Engineer: The surface this nanobody covers on Listeria RecX spans an acidic helix, a neighbouring loop and the edge of some short strands. Residues are numbered sequentially along each chain, with no antibody scheme.

Target: MKITAITAQQKNKERYNIFVDENYLFSVDEAVLVKFQLKKNKSLTNEEIDEIVEADEIRKGLNRAIQFLARRVRSEKEVRDYLKKQEISEVHISTVIQKLADMNYLDDAEFAKLYIKRK

Starting nanobody: QVQLVESGGGLVQAGGTLKLSCAASGSISTMKELAWYRQAPGKQRELVASITRFGRAYYADSVKGRFTISKDNAENTLYLRMNSLKPEDTAVYYCKAIRATPYDRYPYWGQGTQVTVSS

Here is the predicted structure of the unmutated complex.
């Protein structure tokens, strides 16, 4: 399949619609567009399309979870429940949780320590 | 609007095999994700297996190696073949579909089909 057009969404300028053979195929965040070097005339296999869509789903889950965590301290269970409500594909929730842990968003003792020092 | 109707549930003895079907009233070839969920009495609905647009499958750990998800785009039907059934597989099984659209992520759900596995 060959990309025929990439258009920015009017209501969310950081998201892009990808067209193949003049048909809408999927949308991605700008970061995913850059990561996979998506451009007009690039050829994609079916396996690559599934991989790109998966990457966008994980990134959406990460962004929503980070926003949720920025409002107050949350447990891992609260973040998992939130992502289910946000309609993030459940197959990717554990990957999102692992990435948040690697970024130190889920160390409740460390977050509490940092929060107290800032006050 | 897409309607999803599950069939193929029933009573089976442990070690048995069932094949569930989910007939869609519209095209499934453009669905971003199709999935089987289940809900046992007193438990939360849980993901069993999912399949992406171009056939990448994911399985819950509890069913890996026993269950196989598949789809037939021409027949607009999603399948779940369940081998080596155990009493803990007893649940209502639901079909889920997510349309690939730029903005709306409204999942479609079936009404469910009962699977009962006796010892």

Analyst: The helix carries the target's D50, E54, E57 and K60, the loop runs from I88 to V91, and the strands supply N17, Y24 and L25. All structures and binding effects here are predicted, not measured.

Engineer: Take P102N, in the binder's CDR3.

Analyst: The proline rests against the target's N17 and Y24. Replacing it with asparagine is predicted to diminish binding sharply. The same neighbours remain, so contacts don't explain the loss, though a polar side chain may be a poor match for the tyrosine ring.

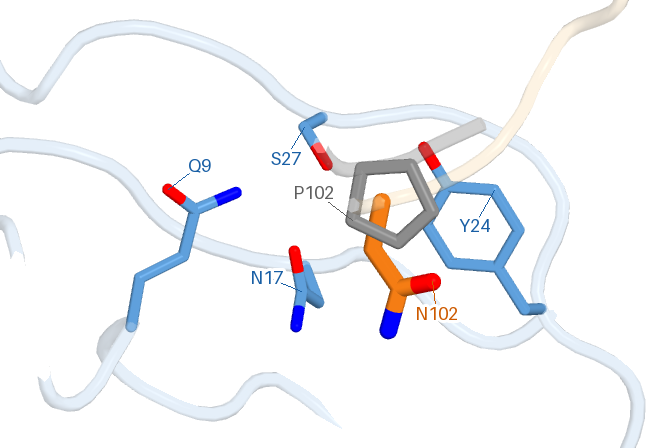
P102N near the target's Q9, N17, Y24 and S27, with the old side chain gray, the new one orange and target residues blue. Dashes in these pictures mark polar contacts in a single prediction; the text goes by what most predictions agree on, which may be fewer bonds.

Engineer: What does R99E do in the same loop?

Analyst: The arginine has no lasting contact with RecX, and modelled binding is essentially unchanged. Glutamate finds no partner either, although the binder's F54 loses a backbone hydrogen bond to the target's D50. The starting design remains the template.

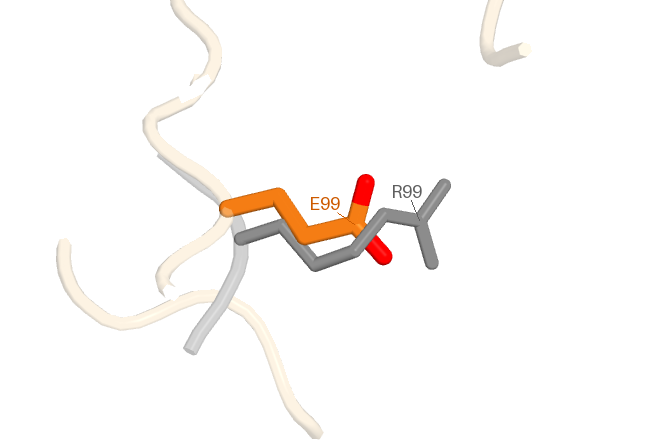
R99E, with no target residue close enough to draw.

Engineer: And R105E, also in CDR3?

Analyst: This arginine forms a salt bridge with the target's E57 and a hydrogen bond to the E87 backbone, while lying near the positive K60. The substitution is predicted to boost binding. Glutamate reverses the arrangement, pairing with K60 while sitting near the negative E57, and the binder's R53, A100 and P102 gain contacts along the strands. Relieving repulsion from K60 may let the loop settle. This candidate becomes the template.

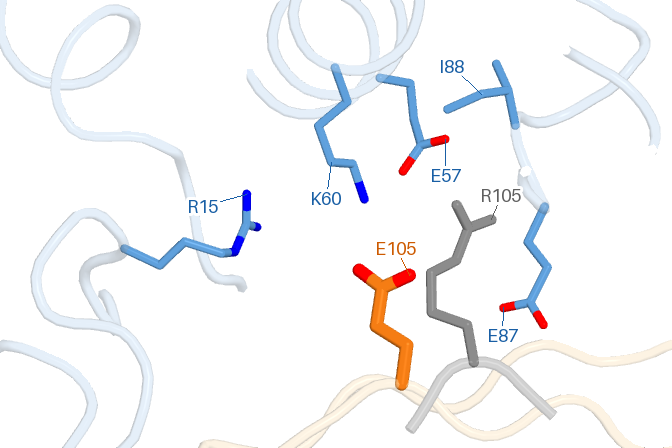
R105E among the target's R15, E57, K60, E87 and I88.

Engineer: How does P102L compare with that template?

Analyst: The proline now lies against the target's Y24, its backbone hydrogen-bonded to Q9 and N17. With leucine, the modelled interaction holds steady. Those contacts all survive, though the binder's A100 leaves Y24. Set beside the asparagine result, on a different template, this suggests that nonpolar character matters more than the proline ring. The template keeps proline.

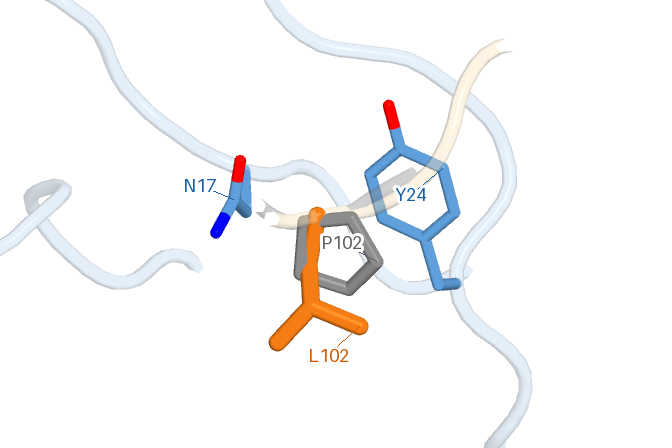
P102L beside the target's N17 and Y24.

Engineer: What about P107A, further along CDR3?

Analyst: That proline makes no persistent target contact here. Predicted binding stays about level, and alanine is equally uninvolved, so the loop seems not to need the ring's rigidity. It isn't carried forward.

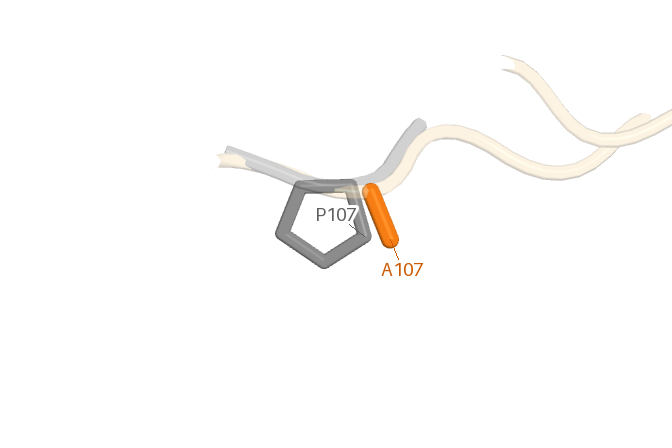
P107A, with no target residue within drawing range.

Engineer: Moving to CDR2, how does T52E fare?

Analyst: The threonine hydrogen-bonds to the target's D50. The modelled interaction gets weaker. Glutamate presses against that aspartate, and repulsion between the two acids probably outweighs the new backbone hydrogen bonds that the binder's G55 and R56 make to D50. Threonine stays.

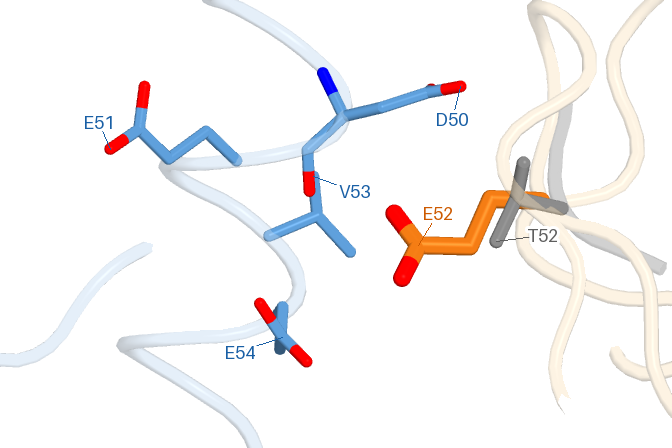
T52E facing the target's D50, E51, V53 and E54.

Engineer: Does T30S in CDR1 change anything?

Analyst: The threonine has no regular partner on RecX, and the swap leaves predicted binding much as it was. Serine has none either. The binder's L47 loses touch with the target's V91, at no evident cost, and the template stands.

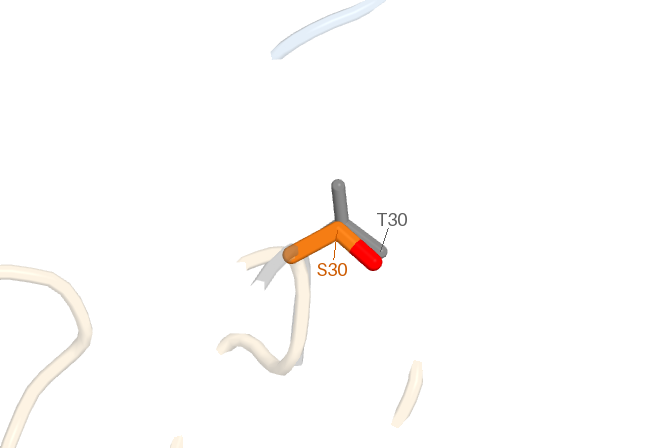
T30S, with no target residue near enough to show.

Engineer: What happens with P102L+P107A together?

Analyst: In the template, P102 meets the target's Q9, N17 and Y24, while P107 has no stable contact. The pair makes no appreciable difference to modelled binding. Leucine keeps the backbone bonds and now lies against N17, F19 and Y24, but the binder's A100 again leaves Y24, perhaps offsetting that. Neither substitution is kept.

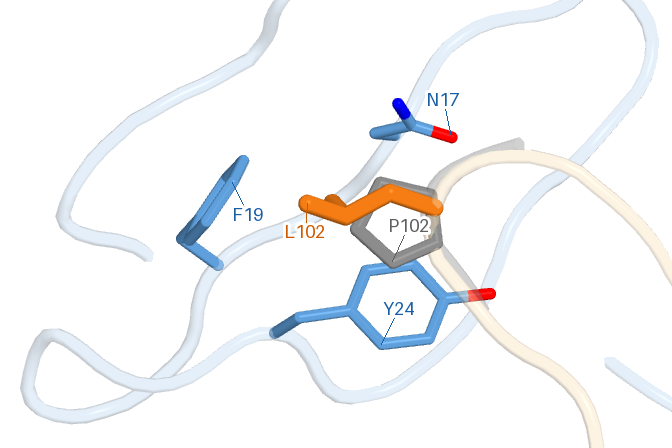
P102L in the paired candidate, with the target's N17, F19 and Y24.

Engineer: Consider R53Y in CDR2.

Analyst: The arginine lies along the target's L25 and hydrogen-bonds to its backbone. Tyrosine is predicted to diminish binding greatly. The candidate can't be placed reliably on RecX, so its contacts are unknown. A stiff, neutral ring may be unable to replace arginine's reach and positive charge near an acidic helix. Arginine is retained.

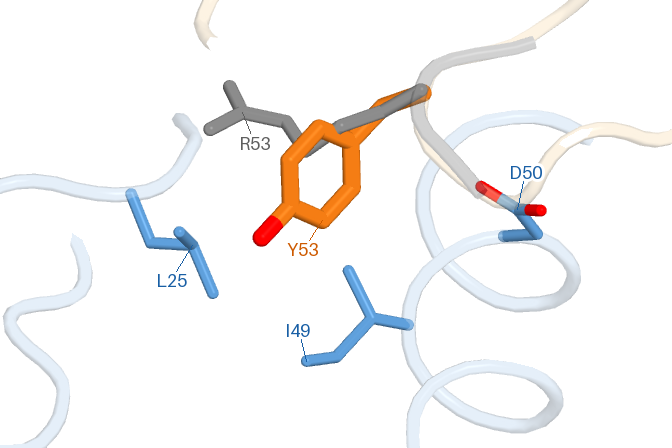
R53Y laid onto the earlier design's pose, near the target's L25, I49 and D50.

Engineer: Where does T101P in CDR3 lead?

Analyst: The threonine's backbone hydrogen-bonds to the target's Y24. With proline, the modelled interaction gets much weaker. That bond persists, but the binder's A100 leaves Y24, P102 loses its bond to N17, and K32 comes away from the target's V53. Consecutive prolines may force the loop into an awkward shape. The template is unchanged.

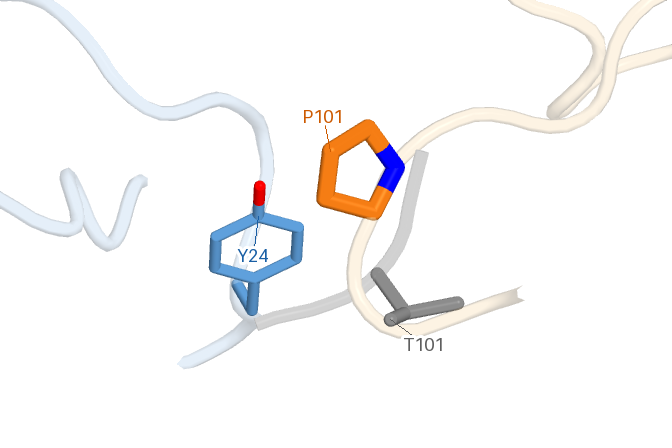
T101P next to the target's Y24.

Engineer: How about E33N in CDR1?

Analyst: In this template the glutamate only grazes the target's S89. Predicted binding hardly moves. Asparagine makes no lasting contact, and the binder's F54 slips off the target's M1. The link to S89 appears to contribute little, and the substitution is left behind.

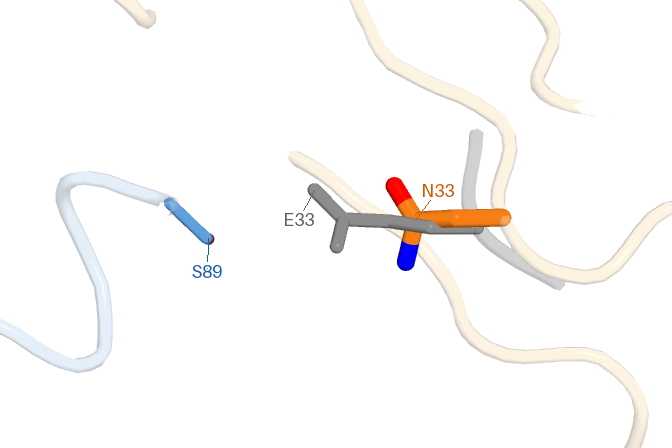
E33N near the target's S89.

Engineer: What comes of T52A+A57T in CDR2?

Analyst: The binder's T52 hydrogen-bonds to the target's D50, while its A57 has no consistent contact. Together, the substitutions are predicted to boost binding, and both enter the template. Alanine nestles against D50, the backbones of the binder's G55 and R56 bond to that aspartate, and T57 stays clear of RecX. Those bonds also appeared with T52E, so a small, uncharged residue may admit them without repulsion. Neither substitution appears alone, however, so the credit can't be divided.

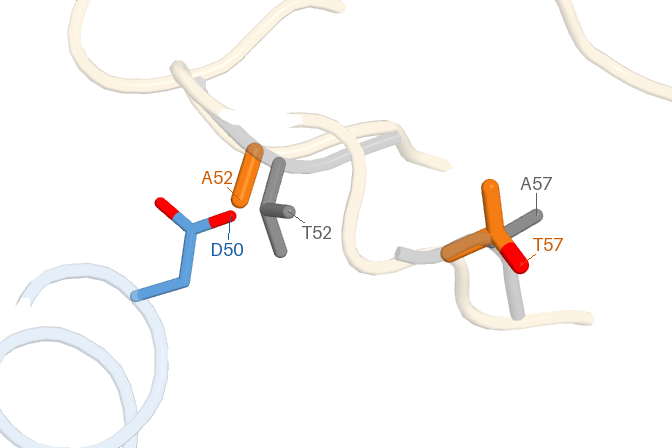
T52A+A57T, with the target's D50.

Engineer: And S50A, at the base of CDR2?

Analyst: The binder's serine has no steady hold on the target. The modelled interaction gets stronger, making this the new template. Alanine only brushes the target's V91, but the binder's Y37 gains a hydrogen bond to the E90 backbone, and R56 comes against E51. Removing a hydroxyl beside a nonpolar valine plausibly helps the surfaces fit.

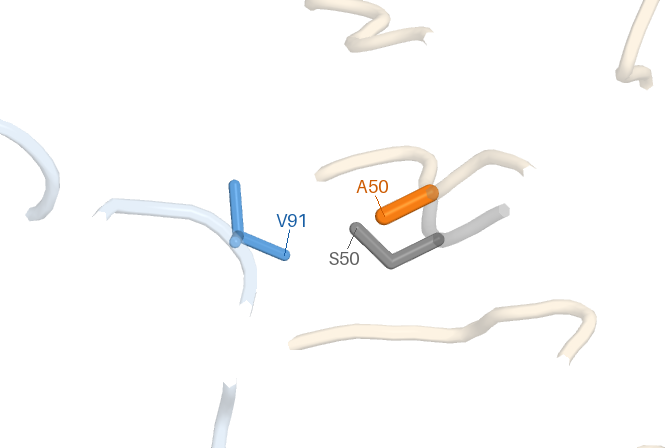
S50A beside the target's V91.

Engineer: What is the effect of F54K in CDR2?

Analyst: The phenylalanine sits among the target's M1, N46, I49 and D50, with a backbone hydrogen bond to D50. Predicted binding drops steeply, and no trustworthy arrangement of the complex emerges. Despite the acids nearby, lysine is probably a poor replacement for a ring covering methionine and isoleucine. The template keeps phenylalanine.

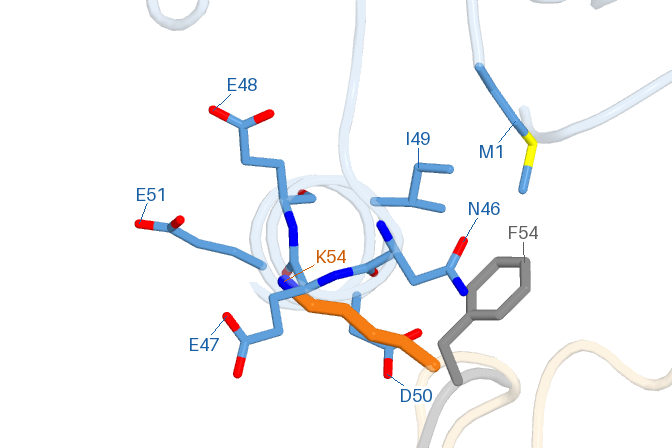
F54K laid onto the earlier design's pose, with the target's M1 and N46 through E51.

Engineer: What about A50S+F54V?

Analyst: The binder's A50 lightly touches the target's V91, and F54 occupies the patch around M1 and I49. The modelled interaction becomes far weaker, so neither is adopted. The nanobody shifts: valine meets the target's D50 and E54 instead, and the binder's Y37 loses E90, while serine still skims V91. Restoring serine undoes an earlier gain, and valine may be too small to anchor the loop, but the pair doesn't isolate its share.

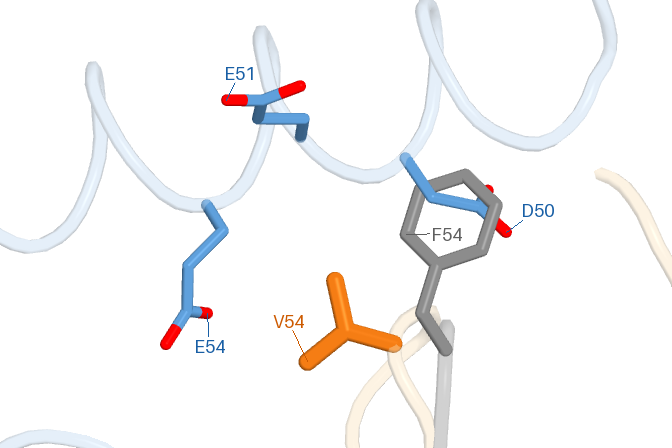
F54V with the target's D50, E51 and E54, the old binder laid onto the new pose.

Engineer: How does E105R behave in the current template?

Analyst: The glutamate now lies near the target's like-charged E57, without a steady bridge to K60. Reverting it is predicted to diminish binding severely. Arginine makes only glancing contact with E87 and doesn't regain its bridge to E57, while the binder's K96 and I98 lose I88 and Y37 loses its bond to E90. Both directions favor glutamate, which stays. The nearby positive K60 may be why, though direct contacts don't account for the size of the loss.

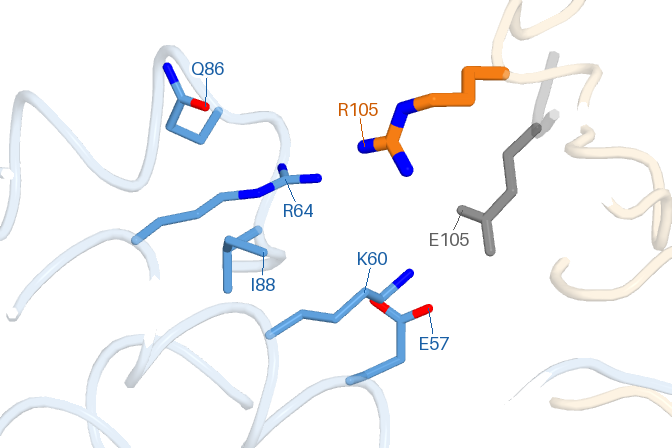
E105R among the target's E57, K60, R64, Q86 and I88.

Engineer: What does Y58S do at the end of CDR2?

Analyst: The tyrosine hydrogen-bonds to the target's E54 and leans on E54, V91 and H92. Serine weakens the modelled interaction. It keeps only V91, and the binder's E33, Y37 and K96 lose hydrogen bonds to the target's loop. Serine has a hydroxyl too, but presumably lacks the length and ring surface to span this gap. Tyrosine remains.

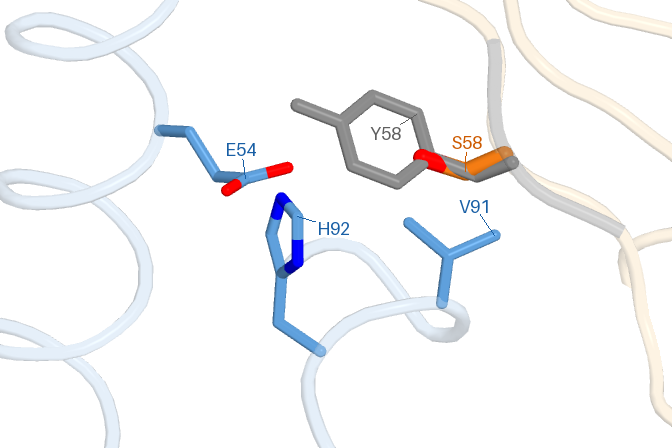
Y58S facing the target's E54, V91 and H92.

Engineer: And K96T, at the base of CDR3?

Analyst: The lysine hydrogen-bonds to the backbone of the target's I88. Computed binding is about the same with threonine. It makes no stable contact, so that bond seems dispensable, but the template stays as it is.

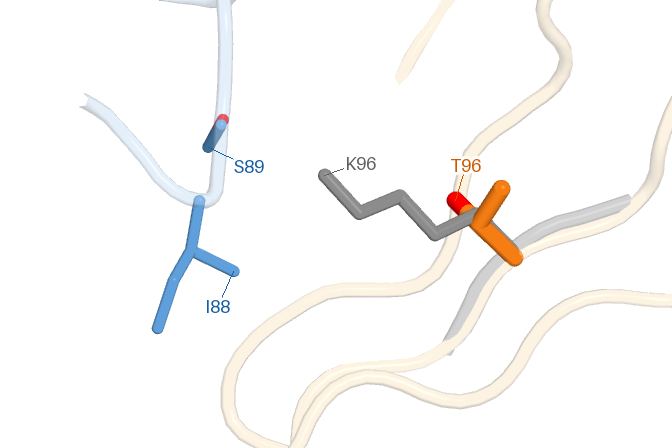
K96T near the target's I88 and S89.

Engineer: Which design comes out best overall?

Analyst: The one carrying S50A+T52A+A57T+R105E. It is predicted to bind far more strongly than the starting nanobody, with a confidently modelled interface.

Final nanobody: QVQLVESGGGLVQAGGTLKLSCAASGSISTMKELAWYRQAPGKQRELVAAIARFGRTYYADSVKGRFTISKDNAENTLYLRMNSLKPEDTAVYYCKAIRATPYDEYPYWGQGTQVTVSS

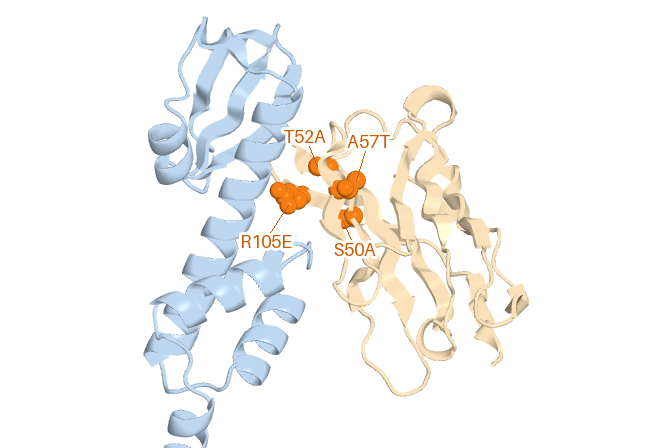
The whole final complex, with the target pale blue, the binder pale orange and side chains that differ from the start as orange spheres.

Engineer: So what does this target want from a binder?

Analyst: The predictions favor a CDR2 with F54's ring over the target's M1 and I49, Y58 spanning E54, V91 and H92, and arginine at binder position 53. They favor alanine at binder position 50 and, alongside T57, at 52, where the loop's backbone closes around the target's D50. In the modelled complex, the binder's K32 and R56 pair with the target's E57 and E54, and framework residues Y37 and L47 cover E90, though no substitution tests these.

In CDR3, the predictions favor glutamate at 105, threonine at 101, and nonpolar proline or leucine at 102 against the target's Y24. Binder positions 30, 33, 96, 99 and 107 tolerate the replacements tried. They argue against an acid at 52, tyrosine at 53, giving up the rings at 54 or 58, proline at 101, asparagine at 102 and arginine at 105.